# Mutations in an antibody Fv directed at a Flavobacterium lipocalin-like protein

The target was a lipocalin-like domain-containing protein from Flavobacterium, possibly a single domain of it. Its site was a strongly acidic surface of strands and loops.

Target sequence: MKKVLGLSLALAFFASCSDDDGPVDMGKLTRKWYQVSTEANGETEPYDENEVCGKDYIEFISGGTFKSVDVYDCDGTMPLMDTSTDTYTTSGHTITVGSGSNTGSVTVEKLNSNELKISYQDDWDGDGDEEKVIETYTSTP

Starting Fv: VH: QVQLQQSGDDLVKPGASVKLSCKASGYTITSYRMDWIKQRPGQGLEWIGRISPRTEKTYYNEIFKGKATLTVDISSSTAYIQLSSLSSEDSAVYFCARIRRRSGSLVYWGQGTSVTVSS VL: DIQMTQSPASLSASVGETVTITCRTSGDIRFELAWYQQKQGKSPQLLVYNAKNLKDGVPSRFSGSGSVTQYTLKISSLQPEDFGNYYCQHAKIQRSTFGGGTKVEIK

Modelled complex:
């Protein structure tokens, strides 16, 4: 179950066959993350259609709060935001968002102070077969 | 204030083509993708396709390939759908709607344009 | 493509009743689901996104739930303005699919 995808709403895809993803420092997770791209099936979809007044982001907060922020409009230079919150836990390189029976998990493929890559399985192209989907985030706005 | 203003209703002949417009105001058109949705009288919503104004990349429901062509003119902040080889099945209300980036949901909708195909 | 099966196709209810509309999907859509209300002659209006998140301004008597292949819109204490058509949508950034709709009529 991949609740993070439903809550954070992935622009979905990038196929990766590589085992050479960089190191994972889970101590760097707690910050704002701005989506850069989604990869599946050898295709990359950039996340570059943000509002002019501010970018969408997710945030992992110490104590187990997960935020997803959608900038849906501008009031002049002020971003208007829809914010949803949930809880998260980590175990090894797995992030689980949600509680009870409504949880979703992703695998952390890369994590440092500048970059977060997460992966999950999804039938991204609708053909009935699940593919590995990779979402890439930057900590720089 | 975000608004999607669609062109006026059309009465067209079978076999002709029609081009409908959707003018966006109150936001920068390149910040969001635009959907087109068909609704025949008394029937449900049918997704036609999506266009990214920034890249002009298009995504179509397979059943509308060859029927619908989505375009955009960034300088006029206007999205277009062209429907070709019109027949009675094309008589419908056509909506444009702005996609919400993180959810894929459609928050802002145009008022709809009614196309009637008759001889 | 994901098939969206919405049920019931229509229902009749009185003001004050609670109604439930279901959207079943042919595959796991991972909460990528939205709900819309459409009044006759009007454009659809978003009620719920990400399966359970209520759009700002939508009354709290509306709620979304579900997971994997079965999603539900619940309308508690039905009001006169709630009669109309309801649609679910598999909401992805590259493509979309709508359910067949549910007409909610006054009994």
């Amino acid at each position: 179950m991949k609740k993070v995808l439903g809550l954070s709403l992935a622009l979905a895809f990038f196929a990766s066959c590589s085992d050479d993803d960089g190191p994972v420092d889970m101590g760097k997770l707690t910050r704002k993350w701005y989506q850069v791209s989604t990869e599946a099936n050898g295709e990359t979809e950039p996340y570059d259609e943000n509002e002019v007044c501010g970018k969408d982001y997710i945030e992992f907060i110490s104590g187990g709060t997960f935020k997803s922020v959608d900038v849906y409009d501008c009031d002049g230079t002020m971003p208007l935001m829809d914010t949803s919150t949930d809880t998260y836990t980590t175990s090894g390189h797995t992030i689980t968002v949600g509680s009870g029976s409504n949880t979703g998990s992703v695998t952390v493929e890369k994590l440092n102070s500048n970059e977060l890559k997460i992966s999950y399985q999804d039938d991204w192209d609708g053909d009935g077969d699940e593919e590995k989907v990779i979402e890439t985030y930057t900590s720089t706005p | 204030q975000v608004q999607l203003q669609q062109s006026g209703d059309d009465l067209v002949k079978p076999g002709a083509s029609v081009k409908l417009s959707c003018k966006a105001s109150g936001y920068t058109i390149t910040s969001y993708r635009m959907d087109w949705i068909k609704q025949r009288p008394g029937q449900g919503l049918e997704w036609i396709g999506r266009i990214s104004p920034r890249t002009e990349k298009t995504y179509y429901n397979e059943i509308f390939k060859g029927k619908a062509t989505l375009t955009v003119d960034i300088s006029s902040s206007t999205a277009y759908i062209q429907l070709s080889s019109l027949s009675s099945e094309d008589s419908a209300v056509y909506f444009c709607a702005r996609i919400r980036r993180r959810s894929g949901s459609l928050v802002y909708w145009g008022q709809g344009t009614s196309v009637t195909v008759s001889s | 493509d994901i098939q969206m099966t919405q049920s019931p196709a229509s229902l009749s209810a009185s003001v004050g009743e609670t109604v439930t509309i279901t959207c079943r999907t042919s595959g796991d859509i991972r909460f990528e689901l939205a709900w819309y209300q459409q009044k006759q002659g009007k454009s659809p209006q978003l009620l719920v996104y990400n399966a359970k998140n209520l759009k700002d301004g939508v009354p709290s008597r509306f709620s979304g739930s579900g997971s994997v292949t079965q999603y539900t819109l619940k309308i508690s204490s039905l009001q006169p303005e709630d009669f109309g058509n309801y649609y679910c949508q598999h909401a992805k950034i590259q493509r979309s699919t709508f359910g067949g709709g549910t007409k909610v009529e006054i009994k």

Heavy- and light-chain residues carry the prefixes H: and L:, target residues carry none, and numbering is sequential along each chain. All structures and mutational effects were inferred by computation rather than measured. Each step modified the baseline, the best design up to that point.

## Step 1: R to F at position H:102, Y to K at H:108, F to D at L:31

With these mutations, the binder likely ranked far below the baseline. In CDR-H3, H:R102 had hydrogen-bonded to Y47 and rested against D56 and D70, while H:Y108 grazed Y72 and D73. L:F31 had contacted M1. The variant could not be placed reliably, leaving the cause unresolved.

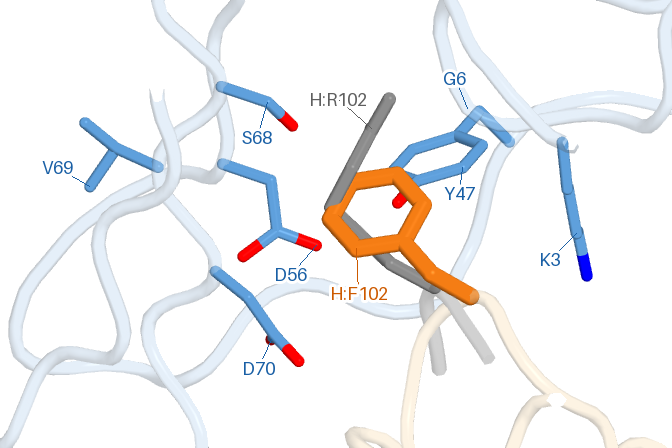
R to F at H:102 near Y47, D56 and D70, with the old side chain gray, the new one orange and target residues blue. Throughout, dashed lines are the polar contacts of just the one model drawn; the description keeps to bonds found in a majority of the models.

## Step 2: S to T at position H:31, R to I at H:100

Against the target, this variant was predicted to perform far worse. H:S31 in CDR-H1 had hydrogen-bonded to the N50 backbone, and H:R100 had formed salt bridges with D70 and D82. No dependable pose emerged, plausibly because isoleucine cannot pair with carboxylates.

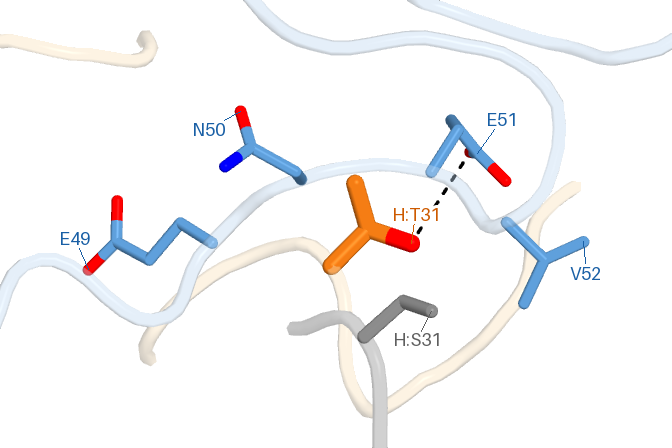
S to T at H:31 near N50 and E51.

## Step 3: S to Y at position H:52, R to G at L:30, Q to R at L:94

The predicted call was far worse. H:S52 had hydrogen-bonded to E49, L:R30 in CDR-L1 had paired with D122 and E130, and L:Q94 had lain against W124. The new pose was uncertain, although glycine necessarily forfeited those salt bridges.

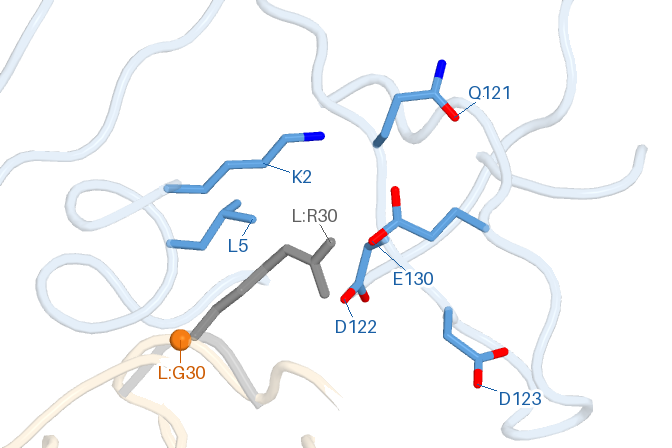
R to G at L:30 near D122 and E130, with the variant overlaid on the earlier pose.

## Step 4: Y to T at position H:32, R to D at H:54, R to Q at H:102

With these mutations, the binder likely ranked above the baseline, and replaced it. H:32 gave up hydrogen bonds to E51 and the V71 and Y72 backbone, and H:54 lost its salt bridge with D48. H:Q102 lay against Y47 and D56 without arginine's hydrogen bond. The pose shifted, pairing H:R98 with E51 and bringing framework H:V2 onto D73, which may have outweighed the losses.

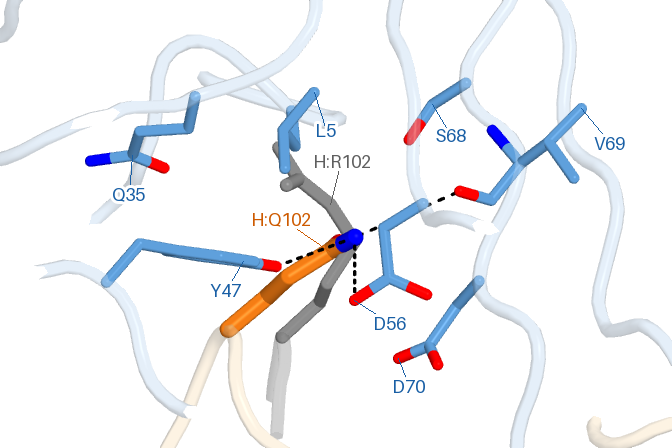
R to Q at H:102 near Y47, D56 and D70.

## Step 5: R to N at position H:33, Y to N at H:108, R to Q at L:30

This variant was expected to perform far worse than the baseline. H:R33 in CDR-H1 had paired with E45, L:R30 with D122 and E130, and H:Y108 had hydrogen-bonded to D73. No reliable pose remained. Neutral amides were probably poor substitutes for arginine beside these acids.

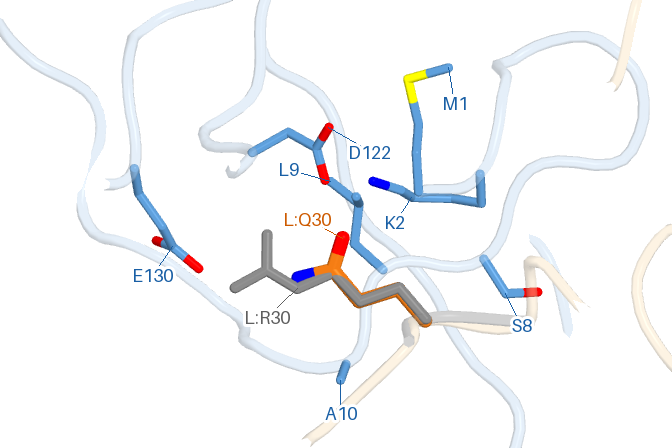
R to Q at L:30 near D122 and E130, with the variant overlaid on the earlier pose.

## Step 6: Y to K at position H:108, R to S at L:95

The predicted call was better, and both mutations were retained. H:Y108 had contacted Y72 and D73, and L:R95 had brushed D125, but neither replacement touched the target consistently. In a shifted pose, H:R33 gained D48 while L:K92 lost D122. These contacts did not clearly explain the gain.

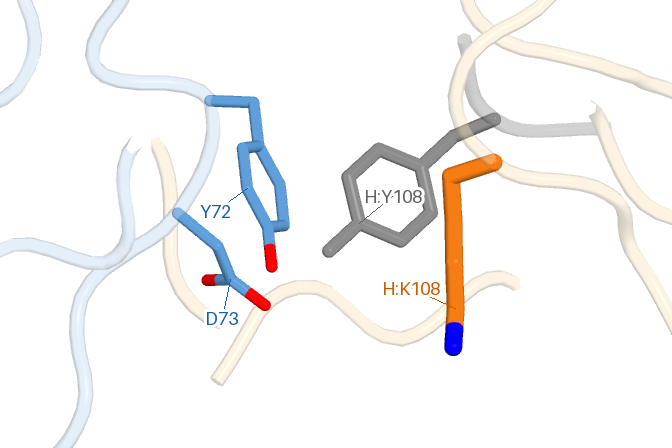
Y to K at H:108 near Y72 and D73.

## Step 7: Q to S at position H:102, V to L at H:107, Q to R at L:94

With these mutations, the binder likely ranked higher and became the baseline. H:102 exchanged contacts with Y47 and D48 for packing against K2 and a hydrogen bond to D70. H:L107 covered Y72, as valine had. In CDR-L3, a marginal glutamine became an arginine that lay against W124 and paired with E43 and E45, while L:K92 regained D122. Better charge matching probably contributed.

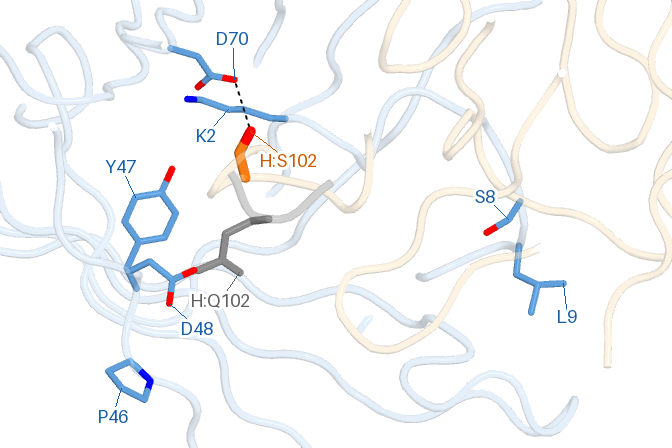
Q to S at H:102 near K2, Y47, D48 and D70.

## Step 8: Y to H at position H:27, R to L at H:101, R to F at L:94

Against the target, this variant was predicted to perform worse. H:R101 in CDR-H3 had paired with E51 and D56 and hydrogen-bonded to N50 and the V71 backbone. Leucine contacted only Y47 and E49. L:F94 kept W124 but lost E43 and E45, and H:27 was peripheral throughout. Hydrophobic packing apparently did not replace the salt bridges.

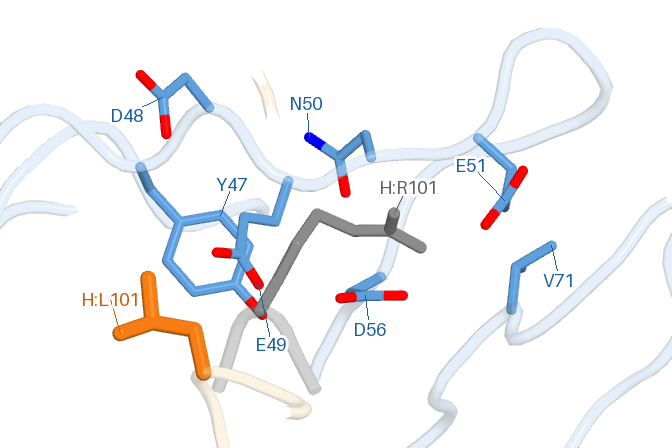
R to L at H:101 near Y47, E49, E51 and D56.

## Step 9: D to E at position L:28, E to I at L:32, K to R at L:92

The predicted call was far worse. L:E28 brought a previously uninvolved acid near E130, a likely repulsion. L:I32 removed a similar conflict with D122 but largely lost contact with K3. In the shifted pose, L:R92 kept lysine's hydrogen bond to the D123 backbone but not its salt bridge with D122.

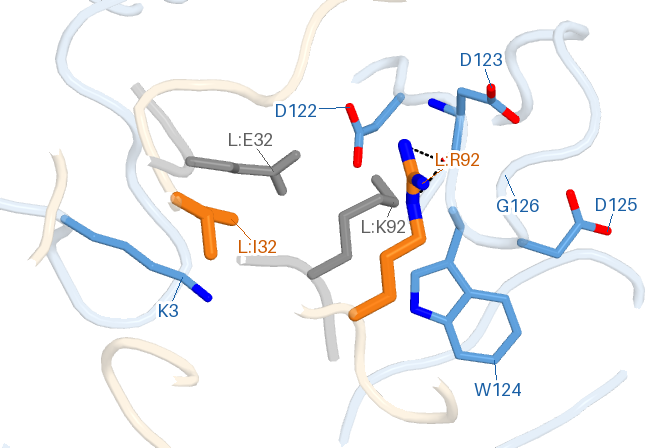
K to R at L:92 and E to I at L:32 near K3, D122 and D123.

## Step 10: T to Y at position H:32, S to N at H:52, R to G at L:30

With these mutations, the binder likely ranked below the baseline. Restored H:Y32 hydrogen-bonded to E51 and the Y72 backbone, and H:N52 only skimmed D48. L:G30 lost S8, D122 and E130, and H:V2 left D73. These losses seemed to outweigh the tyrosine's contacts.

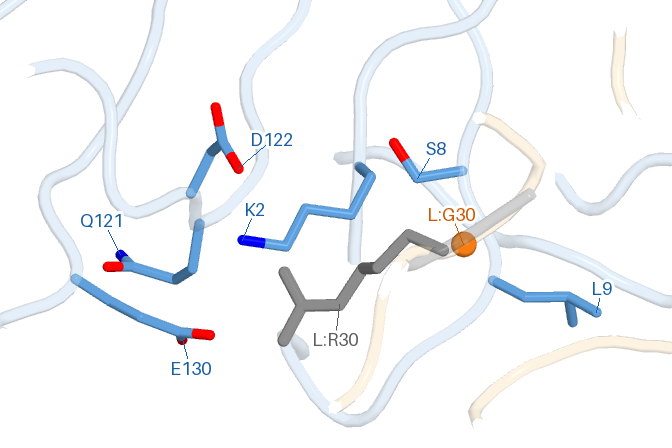
R to G at L:30 near S8, D122 and E130.

## Step 11: R to N at position H:33, R to G at H:101, K to R at L:55

This variant was expected to perform far worse. H:33 lost its salt bridges with E45 and D48, and H:101 those with E51 and D56. In CDR-L2, L:R55 lost lysine's hold on Y72 and D82 as the pose moved. Such widespread loss of charge pairing was the probable cause.

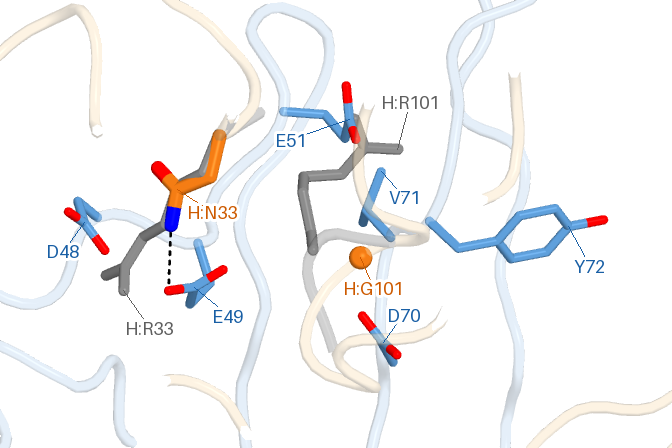
R to G at H:101 and R to N at H:33 near D48, E49 and E51, with the old binder overlaid on the new pose.

## Step 12: Y to K at position H:27, T to N at H:30, R to K at H:100

The predicted call was no difference, and the baseline stood. H:K100 preserved the salt bridges with D70 and D82, H:N30 kept the hydrogen bond to E49, and H:27 lost only a faint contact with E51. Conserved chemistry plausibly explained the tie.

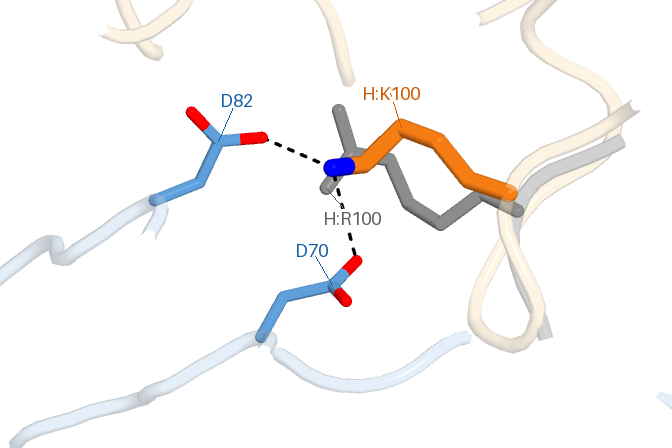
R to K at H:100 near D70 and D82.

## Step 13: K to Y at position H:108, R to S at L:30

With these mutations, the binder likely ranked far below the baseline. H:Y108 recovered its hydrogen bond to D73, but short, neutral L:S30 lost the salt bridges with D122 and E130. The pose shifted, and H:T30 released E49. Either mutation could have been responsible.

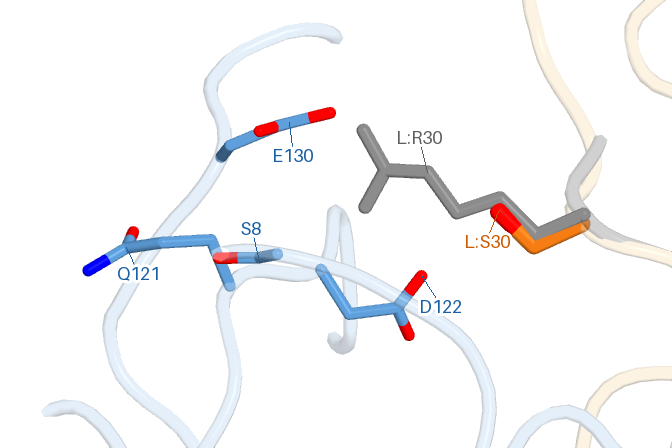
R to S at L:30 near S8, D122 and E130.

## Step 14: R to K at position H:100, Y to K at L:49, K to R at L:92

Against the target, this variant was predicted to perform far worse. Framework L:49, previously packed against D82, now paired with D70 and D82, while H:K100 switched from those acids to D56. L:R92 kept lysine's contacts, and H:R33 lost D48. Since H:K100 was tolerated in step 12, competition from the added lysine or an effect of L:R92 seemed more likely causes.

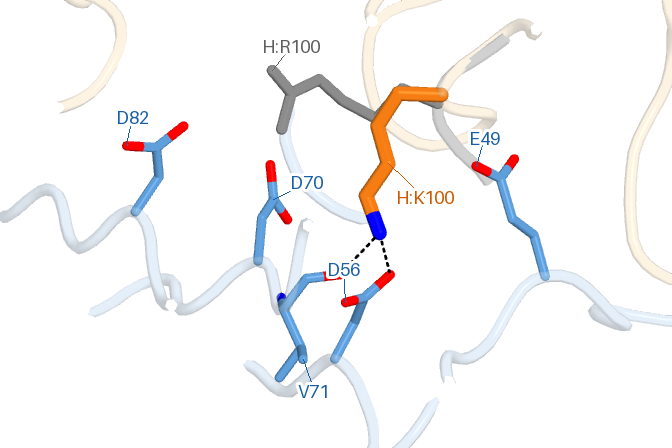
R to K at H:100 near D56, D70 and D82.

## Step 15: R to Y at position H:33, K to R at L:52, K to S at L:92

The predicted call was far worse. H:R33 had paired with E45 and D48, L:K52 in CDR-L2 with D86, and L:K92 with D122. The variant had no trustworthy pose, possibly because tyrosine and serine removed needed positive charges.

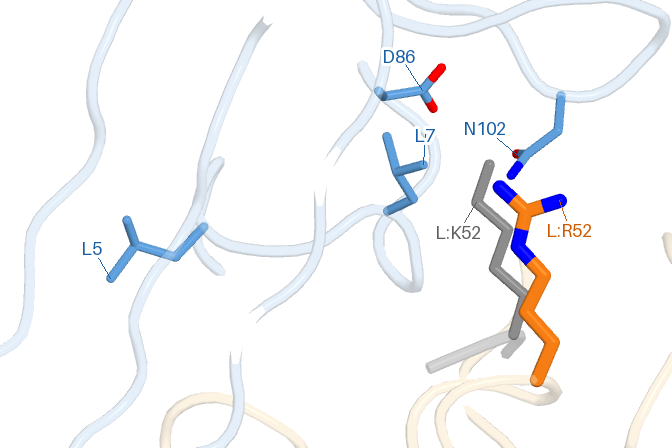
K to R at L:52 near D86 and N102.

## Final design

The best design came from step 7 and carried the mutations of steps 4, 6 and 7. It was predicted to bind far better than the starting Fv, with a confidently modelled interface.

Final Fv: VH: QVQLQQSGDDLVKPGASVKLSCKASGYTITSTRMDWIKQRPGQGLEWIGRISPDTEKTYYNEIFKGKATLTVDISSSTAYIQLSSLSSEDSAVYFCARIRRSSGSLLKWGQGTSVTVSS VL: DIQMTQSPASLSASVGETVTITCRTSGDIRFELAWYQQKQGKSPQLLVYNAKNLKDGVPSRFSGSGSVTQYTLKISSLQPEDFGNYYCQHAKIRSSTFGGGTKVEIK

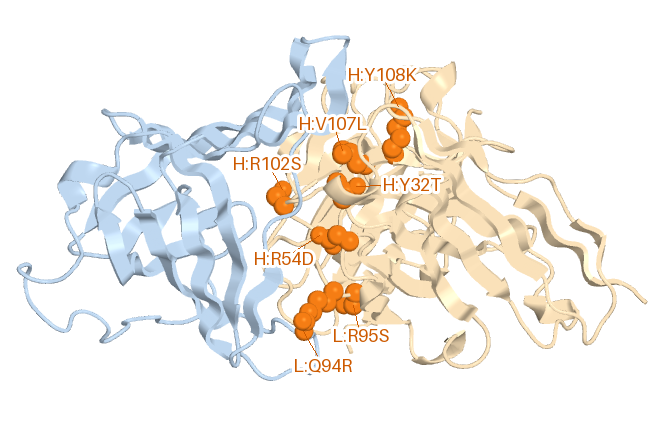
The final complex, with the target pale blue, the binder pale orange and side chains differing from the start as orange spheres.

## What the target wanted from a binder

The predictions favored basic side chains matched to particular acids. In the heavy chain, these were H:R33 for E45 and D48, H:R98 for E51, H:R101 for E51 and D56, and arginine or lysine at H:100 for D70 and D82. In the light chain, they were L:R30 for D122 and E130, L:K52 for D86, L:K55 for D82, L:K92 for D122, and L:R94 for E43 and E45. Small, polar H:S102 suited D70, and hydrophobic H:L107 suited Y72.

The predictions disfavored neutral residues at H:33, H:101 and L:30, and every variant that replaced L:K92. More positive charge or more contacts did not guarantee a gain, since the best design had shed arginines at H:54, H:102 and L:95 and tyrosines at H:32 and H:108. Because mutations were always combined, these preferences remained inferences.